Designing an antibody Fv against ThiS

The target was the thiamine biosynthesis protein ThiS from Bacteroidota, a small sulfur carrier. The site was a surface made mostly of loops, with a short helical stretch and parts of strands.

Target sequence: MEVIVNNERTPITSNKLSALLDQLNIKESKGVAVAINDRVLPKKHWPTQTLKDQDKVTIIRATQGG

Starting Fv: VH: QVQLQQSGAELARPGASVKLSCKASGYTFTDDDLNWVKQRTGQGLEWIGEIMPLFGYTYYNEKFKGKATLTADKSSSTAYMQLSSLTSEDSAVYFCTREYFIDLYDYGFLDYWGQGTLVTVSA VL: QAVVTQESALTTSPGETVTLTCRSSTGAEEGIPLANWVQEKPDHLFTGLIGGTKYRLPGVPARFSGSLIGDKAALTITGAQTEDEAIYFCALFYGFDVVFGGGTKLTVL

This is the structural model for those sequences.
């Protein structure tokens, strides 16, 4: 299975968003937002969110201090 | 000490708008999301929606789309809810509540609540 | 449109174990949405207790626990105290929506 993370093809072995975040070495939710197919996903739903093949995933980060 | 301080009671006429505020202190305002909840006398709680203050993204209960508008001002650590086209059905106490996250993969908790703002829409 | 059902009132005594339940109208067919439990004391004093169905917030007394019982989310108070007299709301998470139950008034005599 493959998803598109910030416009880059990314192979994944699990359909869980949490597994993708681990694979991307994202360790904390502070300063981070996630959009799936251009819709921002509330953090309360991250633990249960699943992914489909070719889903567009956008990782949005705030800069330090901002 | 986490606190959510809400603005004072509102008395409004039908068709008017009001803007409620929720000022956060005791934590980093942009770290956690804020939810808004309506409590009518004798009718329990209704979830209105939430805002991510860092980015300004919002989510609404379908019942409140077009009724409520959520915004946040990072510089003053204050969230706002505007209620438009008021009717008597909008008379209620409105709460803001912090959605707190213990770690990256835990669910949010509605841990701290503001004291509530009474809105009265007089016929 | 999901409806979340709670007992309207329960009575217990100090030292007793009492369980409050929270049920979705969608039933077990879609799985049970994750539950938050919130306590309301007089003059709109709301305090969070449980999130993610079973995870107790830091500082919440250990006598409060969350669980699943069949197709219901449950809040159990093991060894109820007189200060536990309050209204208890559950909130169930449905996709992007949150739905509150009607609240359970717990009386401790």
């Amino acid at each position: 299975m493959e998803v598109i993370v910030n416009n880059e093809r990314t192979p994944i072995t699990s359909n869980k968003l949490s597994a993708l975040l681990d694979q991307l070495n994202i360790k904390e939710s502070k300063g981070v937002a996630v959009a799936i197919n251009d819709r921002v996903l509330p953090k309360k739903h991250w633990p249960t969110q699943t992914l489909k093949d070719q889903d567009k995933v956008t990782i949005i980060r705030a800069t330090q201090g901002g | 000490q986490v606190q959510l301080q809400q603005s004072g009671a509102e008395l409004a006429r039908p068709g008017a708008s009001v803007k409620l505020s929720c000022k956060a202190s005791g934590y980093t305002f942009t770290d956690d999301d804020l939810n808004w909840v309506k409590q009518r006398t004798g009718q329990g709680l209704e979830w209105i929606g939430e805002i991510m203050p860092l980015f300004g993204y919002t989510y609404y209960n379908e019942k409140f789309k077009g009724k409520a508008t959520l915004t946040a001002d990072k510089s003053s650590s204050t969230a706002y809810m505007q209620l438009s086209s008021l009717t008597s059905e909008d008379s209620a106490v409105y709460f803001c509540t912090r959605e707190y996250f213990i770690d990256l993969y835990d669910y949010g908790f509605l841990d701290y609540w503001g004291q509530g703002t009474l809105v009265t829409v007089s016929a | 449109q999901a409806v979340v059902t709670q007992e309207s009132a329960l009575t217990t005594s100090p030292g007793e174990t009492v369980t409050l339940t929270c049920r979705s109208s969608t039933g077990a067919e879609e799985g049970i949405p994750l539950a938050n439990w919130v306590q309301e004391k007089p003059d709109h004093l709301f305090t969070g207790l449980i999130g993610g169905t079973k995870y107790r917030l830091p500082g919440v007394p250990a006598r409060f626990s969350g669980s699943l019982i069949g197709d219901k989310a449950a809040l159990t108070i093991t060894g109820a105290q007189t200060e536990d007299e309050a209204i208890y709301f559950c909130a169930l998470f449905y996709g992007f929506d949150v739905v509150f139950g009607g609240g359970t008034k717990l009386t401790v005599l």

Numbering runs sequentially along each chain, not by an antibody scheme. Binder residues carry the prefix VH or VL, and residues without one belong to the target.

The site offered a nonpolar patch around V32, A33, V40 and I60, and a helical segment bearing K43, K44 and H45. At the start, CDR-H2 covered the patch, while VH E50 and VH E99 formed salt bridges with K44. Each trial edited the best design so far, called the template. Every structure and binding outcome described here was predicted by computation, and none was measured.

Trial 1. VL P33R replaced a CDR-L1 proline that had no steady contact with the target. The variant was expected to bind about as well as the template, which was kept. The arginine only grazed T48, probably too little to matter.

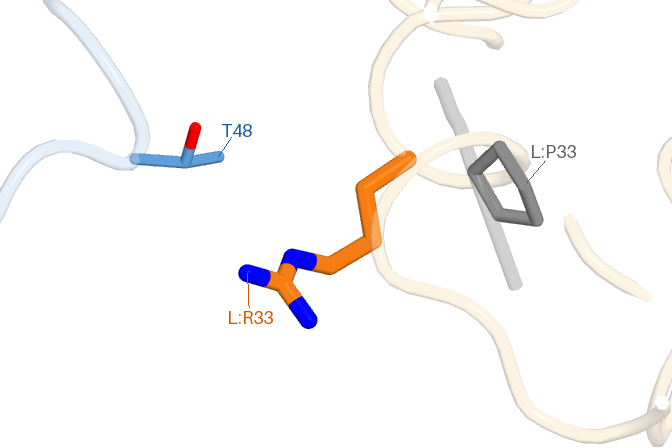
VL P33R near T48, with the old binder laid onto the new pose, the old side chain gray, the new one orange and target residues blue. Dashes in these pictures mark polar contacts in a single prediction; the discussion ignores those that don't recur across predictions.

Trial 2. VH D31M and VH E99I replaced the acids paired with K30 and K44, respectively. VH Y59I removed a tyrosine that lay against V40 and P42 and hydrogen-bonded to the V40 backbone. The result was expected to be a weaker binder and was dropped. It could not be placed confidently on the target. Nonpolar side chains cannot make those polar bonds, a plausible cause, though no edit was isolated.

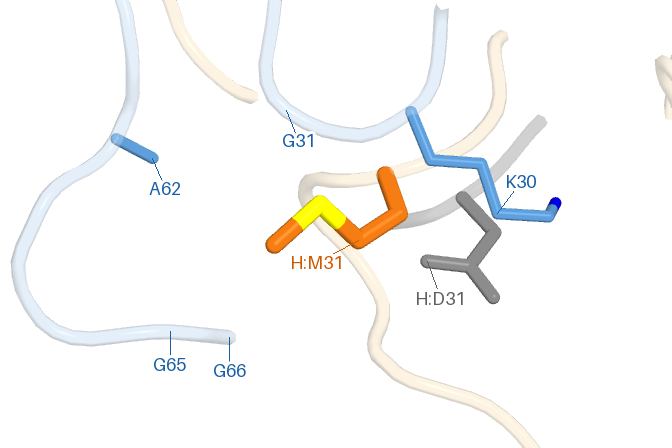
VH D31M, with K30, G31 and A62.

Trial 3. VH D31G and VH Y59I again changed the partners of K30 and of V40 and P42, while VH L104F enlarged a CDR-H3 leucine touching K27, E28, S29 and W46. A weaker binder was expected, so the template stayed. No reliable pose emerged. Losing the salt bridge and hydrogen bond may have hurt, as may the added bulk.

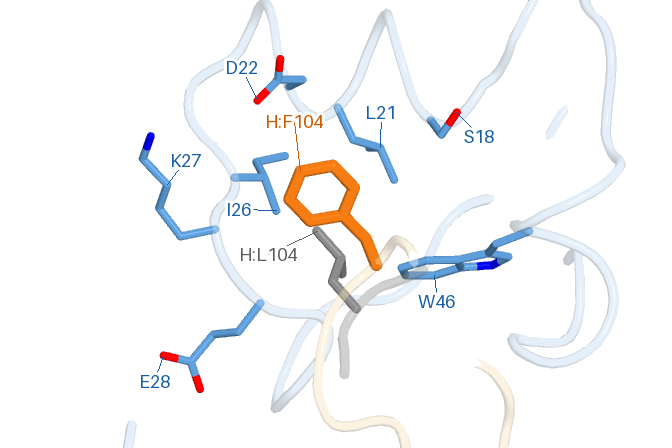
VH L104F, with K27, E28 and W46 among the surrounding residues.

Trial 4. VL G95I put a branched side chain on a CDR-L3 glycine whose backbone hydrogen-bonded to H45. This design was expected to be a stronger binder and became the template. The isoleucine merely brushed H45, but backbone hydrogen bonds appeared from VL Y94 to H45 and from VH D31 to K43. Restricting a flexible glycine may have settled the loop into a more useful shape.

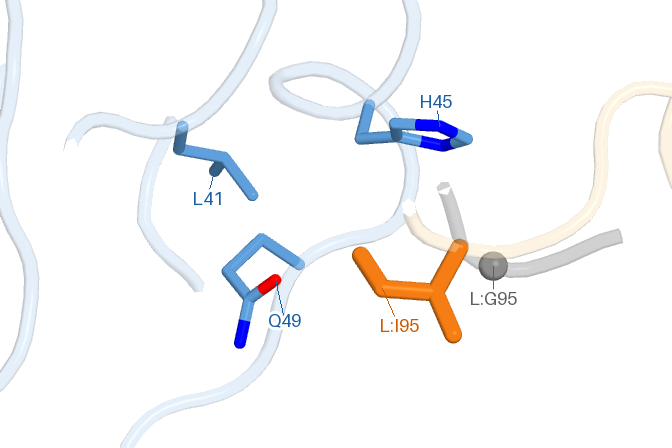
VL G95I, with L41, H45 and Q49.

Trial 5. VH Y57F altered a ring resting on V40, VH L104T a leucine now only skimming K27, and VL F96Y a ring against R39, L41 and P42. Expected binding was essentially unchanged, and none was kept. VH F57 added contacts with A33 and I60, whereas VH T104 had no steady partner and VL Y96 lost L41. Gains and losses may have cancelled.

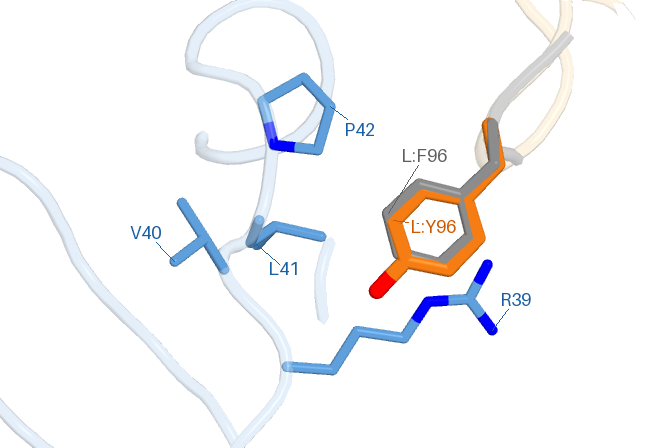
VL F96Y, with R39, V40, L41 and P42.

Trial 6. VH F101Y added a hydroxyl to the CDR-H3 ring lying on K43 and K44, and VL Y94L changed the residue whose backbone bonded to H45. Together they gave what was expected to be a stronger binder, and both were carried forward. VH Y101 hydrogen-bonded to the backbone of both lysines, while VL L94 only grazed H45 and VH D31 lost its bond to K43. The new bonds offered a plausible reason, but the two edits were not separated.

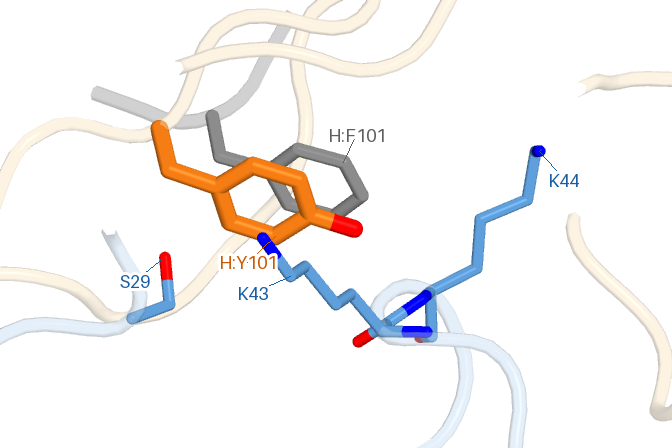
VH F101Y, with S29, K43 and K44.

Trial 7. VH M52I exchanged a CDR-H2 methionine that rested on P42. The variant was expected to be a weaker binder, and methionine stayed. Isoleucine made no steady contact, and hydrogen bonds from VH N35 to K44 and VH Y101 to K43 disappeared, although VH D31 regained its bond. The shorter, branched side chain probably lacked methionine's reach.

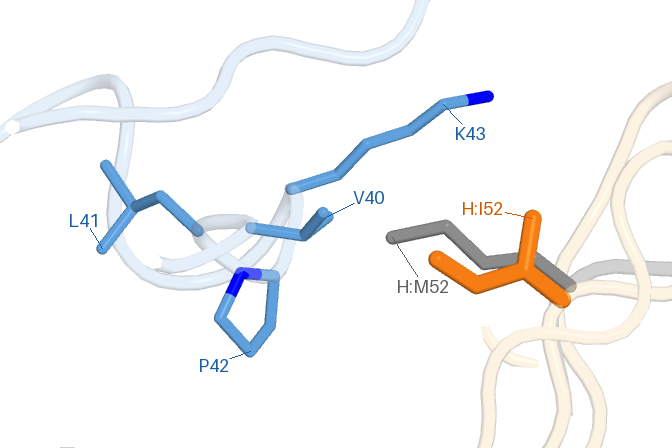
VH M52I, with V40, L41, P42 and K43.

Trial 8. VH L54A shortened a leucine on G31 and A62. VH Y59P and VH Y101F replaced tyrosines bonded to the target backbone, the first at V40 and the second at K43 and K44. The combination was expected to be a much weaker binder and was discarded. Those bonds vanished, although VH F101 still lay on both lysines. VH A54 and VH P59 barely reached A62 and P42, and neighboring contacts were lost, suggesting that CDR-H2 had loosened.

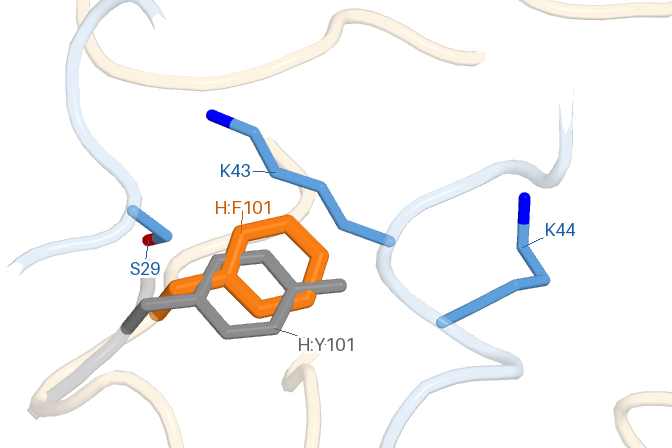
VH Y101F, with S29, K43 and K44.

Trial 9. VH D33L replaced a CDR-H1 aspartate that grazed K43, and VL F96S removed the ring on R39 and P42. Neither stronger nor weaker binding was expected, and the template stood. VH L33 settled against K43, while VL S96 had no steady contact and VH Y59 lost its bond to V40. New packing on the lysine may have offset these losses.

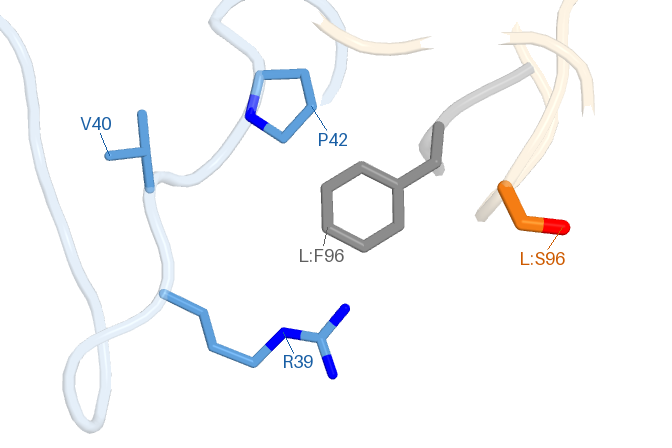
VL F96S, with R39, V40 and P42.

Trial 10. VH D31S changed the residue on K30, VH E50R reversed a charge paired with K44, and VL L34F enlarged the CDR-L1 leucine on T48. A much weaker binder was expected, and the edits were dropped. There was no trustworthy pose to inspect. Repulsion between arginine and K44 was a likely contributor, but the other edits could also have hurt.

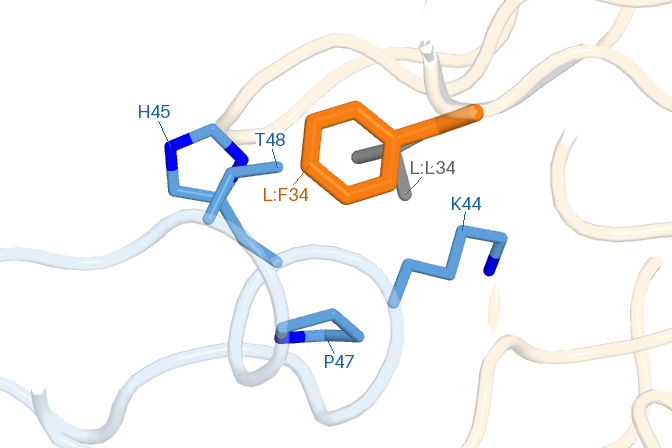
VL L34F near K44, H45, P47 and T48, with the variant laid onto the template's pose.

Trial 11. VH Y57F took the hydroxyl from the ring on V40, VH D106K reversed a charge just touching P47, and VL P33R replaced a proline with no steady partner. Expected binding stayed level, and the template was retained. VH F57 again reached A33 and I60, but VH M52 lost P42. VH K106 only skimmed P47 and VL R33 found no partner, so both charges were probably peripheral.

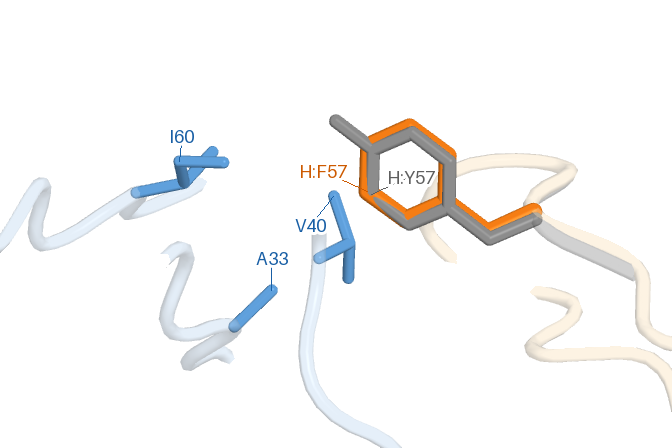
VH Y57F, with A33, V40 and I60.

Trial 12. VH E50Q and VH E99Q neutralized both salt-bridge partners of K44, while VH F55L shrank the side chain covering G31 to A33 and I60 to A62. This variant was expected to be a much weaker binder and was set aside. Its placement was uncertain. Glutamine keeps glutamate's size without its charge, and leucine covers less surface than phenylalanine, so either kind of loss could have been responsible.

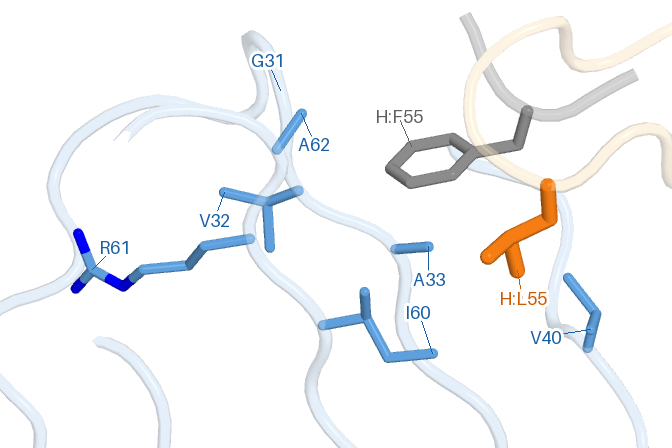
VH F55L, with G31, V32, A33, I60, R61 and A62.

Trial 13. VH D33E lengthened the acid grazing K43, while VH I102D and VH G108S changed CDR-H3 residues with no steady target contact. The design was expected to be a stronger binder, and all three edits entered the template. VH S108 met K44, VH E33 lightly touched P42 to K44, and VH D102 had no steady partner. VH Y101 traded its hydrogen bonds for packing on S29 and W46, and VH D103 bonded to the S29 backbone. A rearranged CDR-H3 may explain the gain, though no single edit could be credited.

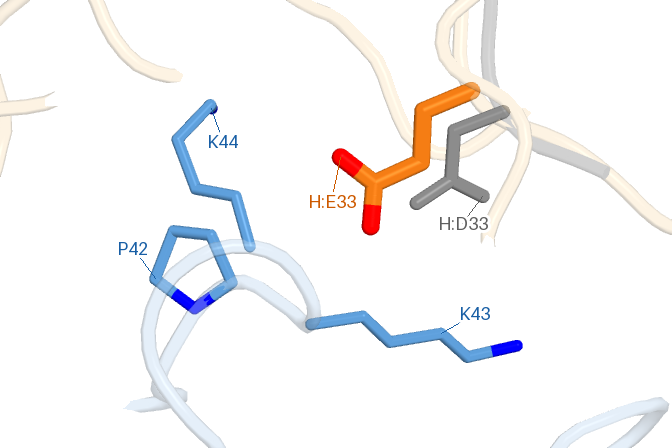
VH D33E, with P42, K43 and K44.

Trial 14. VL L34F enlarged the leucine on T48, and VL T53G removed a CDR-L2 side chain with no steady contact. The pair was expected to make a weaker binder and was not kept. VL F34 still met T48, while VH E33 gained a bond to the K43 backbone and VH Y101 reached P47. These contacts did not explain the decline.

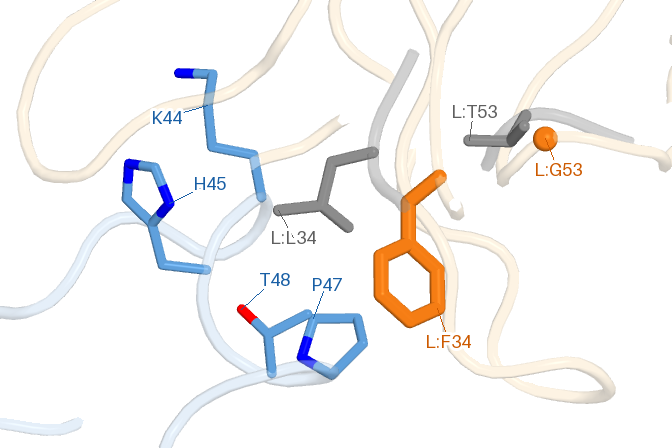
VL L34F and VL T53G, with K44, H45, P47 and T48.

Trial 15. VL L94K replaced a leucine whose backbone now bonded to H45, and VL F96Y modified the ring on R39 and P42. Comparable binding was expected, leaving the template in place. VL K94 kept the bond, which needs no particular side chain. VL Y96 kept its packing and bonded to the V40 backbone, perhaps only repaying the cost of taking a hydroxyl out of water.

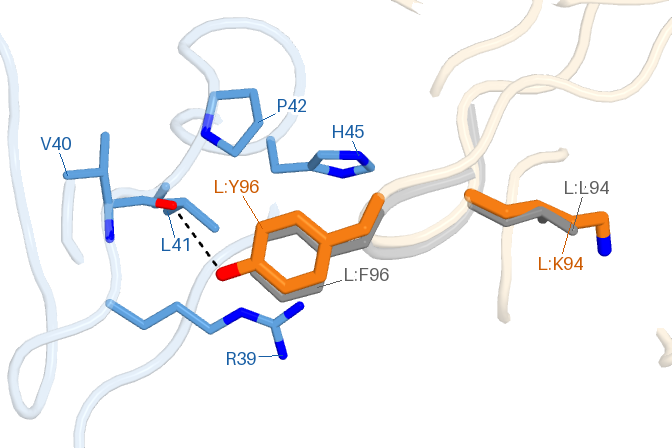
VL F96Y and VL L94K, with R39, V40, P42 and H45.

Trial 16. VH Y57F and VL L34F changed the residues resting on V40 and T48, respectively. The expectation was a weaker binder, so neither was adopted. VH F57 again added A33 and I60, and VL F34 stayed on T48, but VH Y107 lost P47 and VH Y101 shifted from W46 to P47. Since VH Y57F had appeared in neutral combinations, suspicion fell on VL L34F.

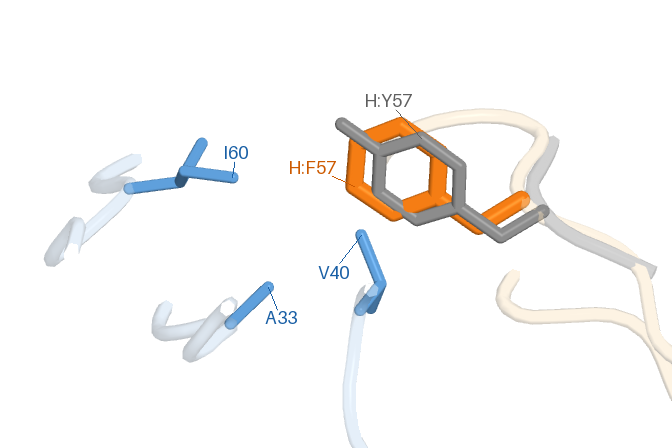
VH Y57F, with A33, V40 and I60.

Trial 17. VL L34F alone replaced the leucine on T48. The variant was expected to be a much weaker binder, and leucine stayed. The ring still touched T48, but VH Y107 lost P47 and VL I95 lost H45, despite new contacts from VH E33 and VH Y101. The edit was thus unfavorable by itself, possibly because its bulk disturbed neighboring loops.

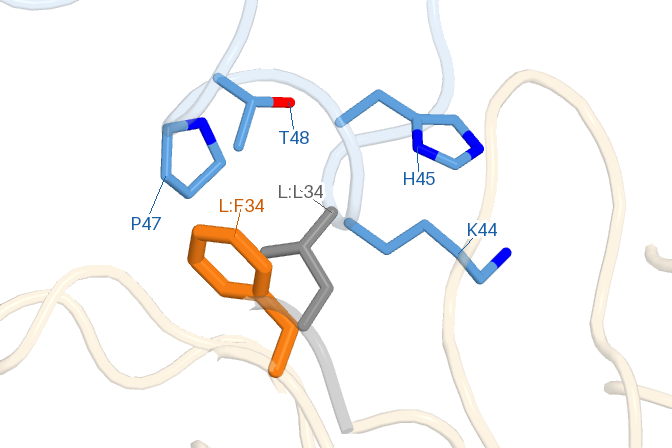
VL L34F, with K44, H45, P47 and T48.

Trial 18. VH D31A removed the acid lying against K30, and VL L94Y restored tyrosine where the backbone bonded to H45. This design was expected to be a weaker binder, and the template remained. Both contacts persisted, while VH Y101 reached P47 and the VL F96 backbone bonded to H45. The contacts gave no clear explanation, although lost charge attraction to K30 may have contributed.

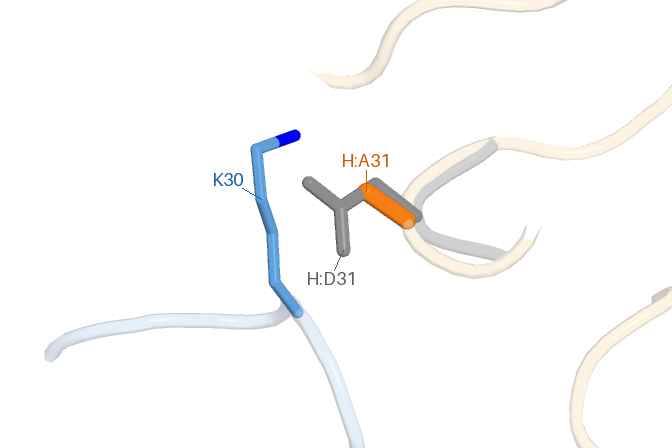
VH D31A, with K30.

The best design overall came from trial 13 and carried VH D33E, VH F101Y, VH I102D, VH G108S, VL Y94L and VL G95I. It was expected to be a much stronger binder than the start, with moderate confidence in its modelled interface.

Final Fv: VH: QVQLQQSGAELARPGASVKLSCKASGYTFTDDELNWVKQRTGQGLEWIGEIMPLFGYTYYNEKFKGKATLTADKSSSTAYMQLSSLTSEDSAVYFCTREYYDDLYDYSFLDYWGQGTLVTVSA VL: QAVVTQESALTTSPGETVTLTCRSSTGAEEGIPLANWVQEKPDHLFTGLIGGTKYRLPGVPARFSGSLIGDKAALTITGAQTEDEAIYFCALFLIFDVVFGGGTKLTVL

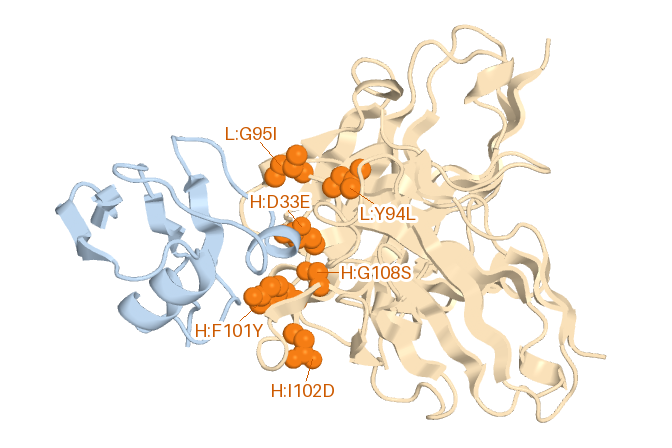
The final complex, with the target pale blue, the binder pale orange and side chains that differ from the start as orange spheres.

The predictions favored surrounding K44 with acids at VH E50 and VH E99, backed by packing from VH S108, VL F93 and VL V98. On the nonpolar patch and nearby P42, they favored a broad ring at VH F55, leucine at VH L54, the long, flexible VH M52 and a hydrogen-bonding tyrosine at VH Y59. Around S29, H45 and W46, the preferred design used an aromatic VH Y101, a polar VH D103 and a branched VL I95, with the modestly sized VL L34 on T48.

Single edits argued against isoleucine at VH 52 and phenylalanine at VL 34. Combined edits argued, less directly, against removing the acids facing K30 and K44 or trimming the CDR-H2 side chains. Extra contacts alone did not reliably improve predicted binding.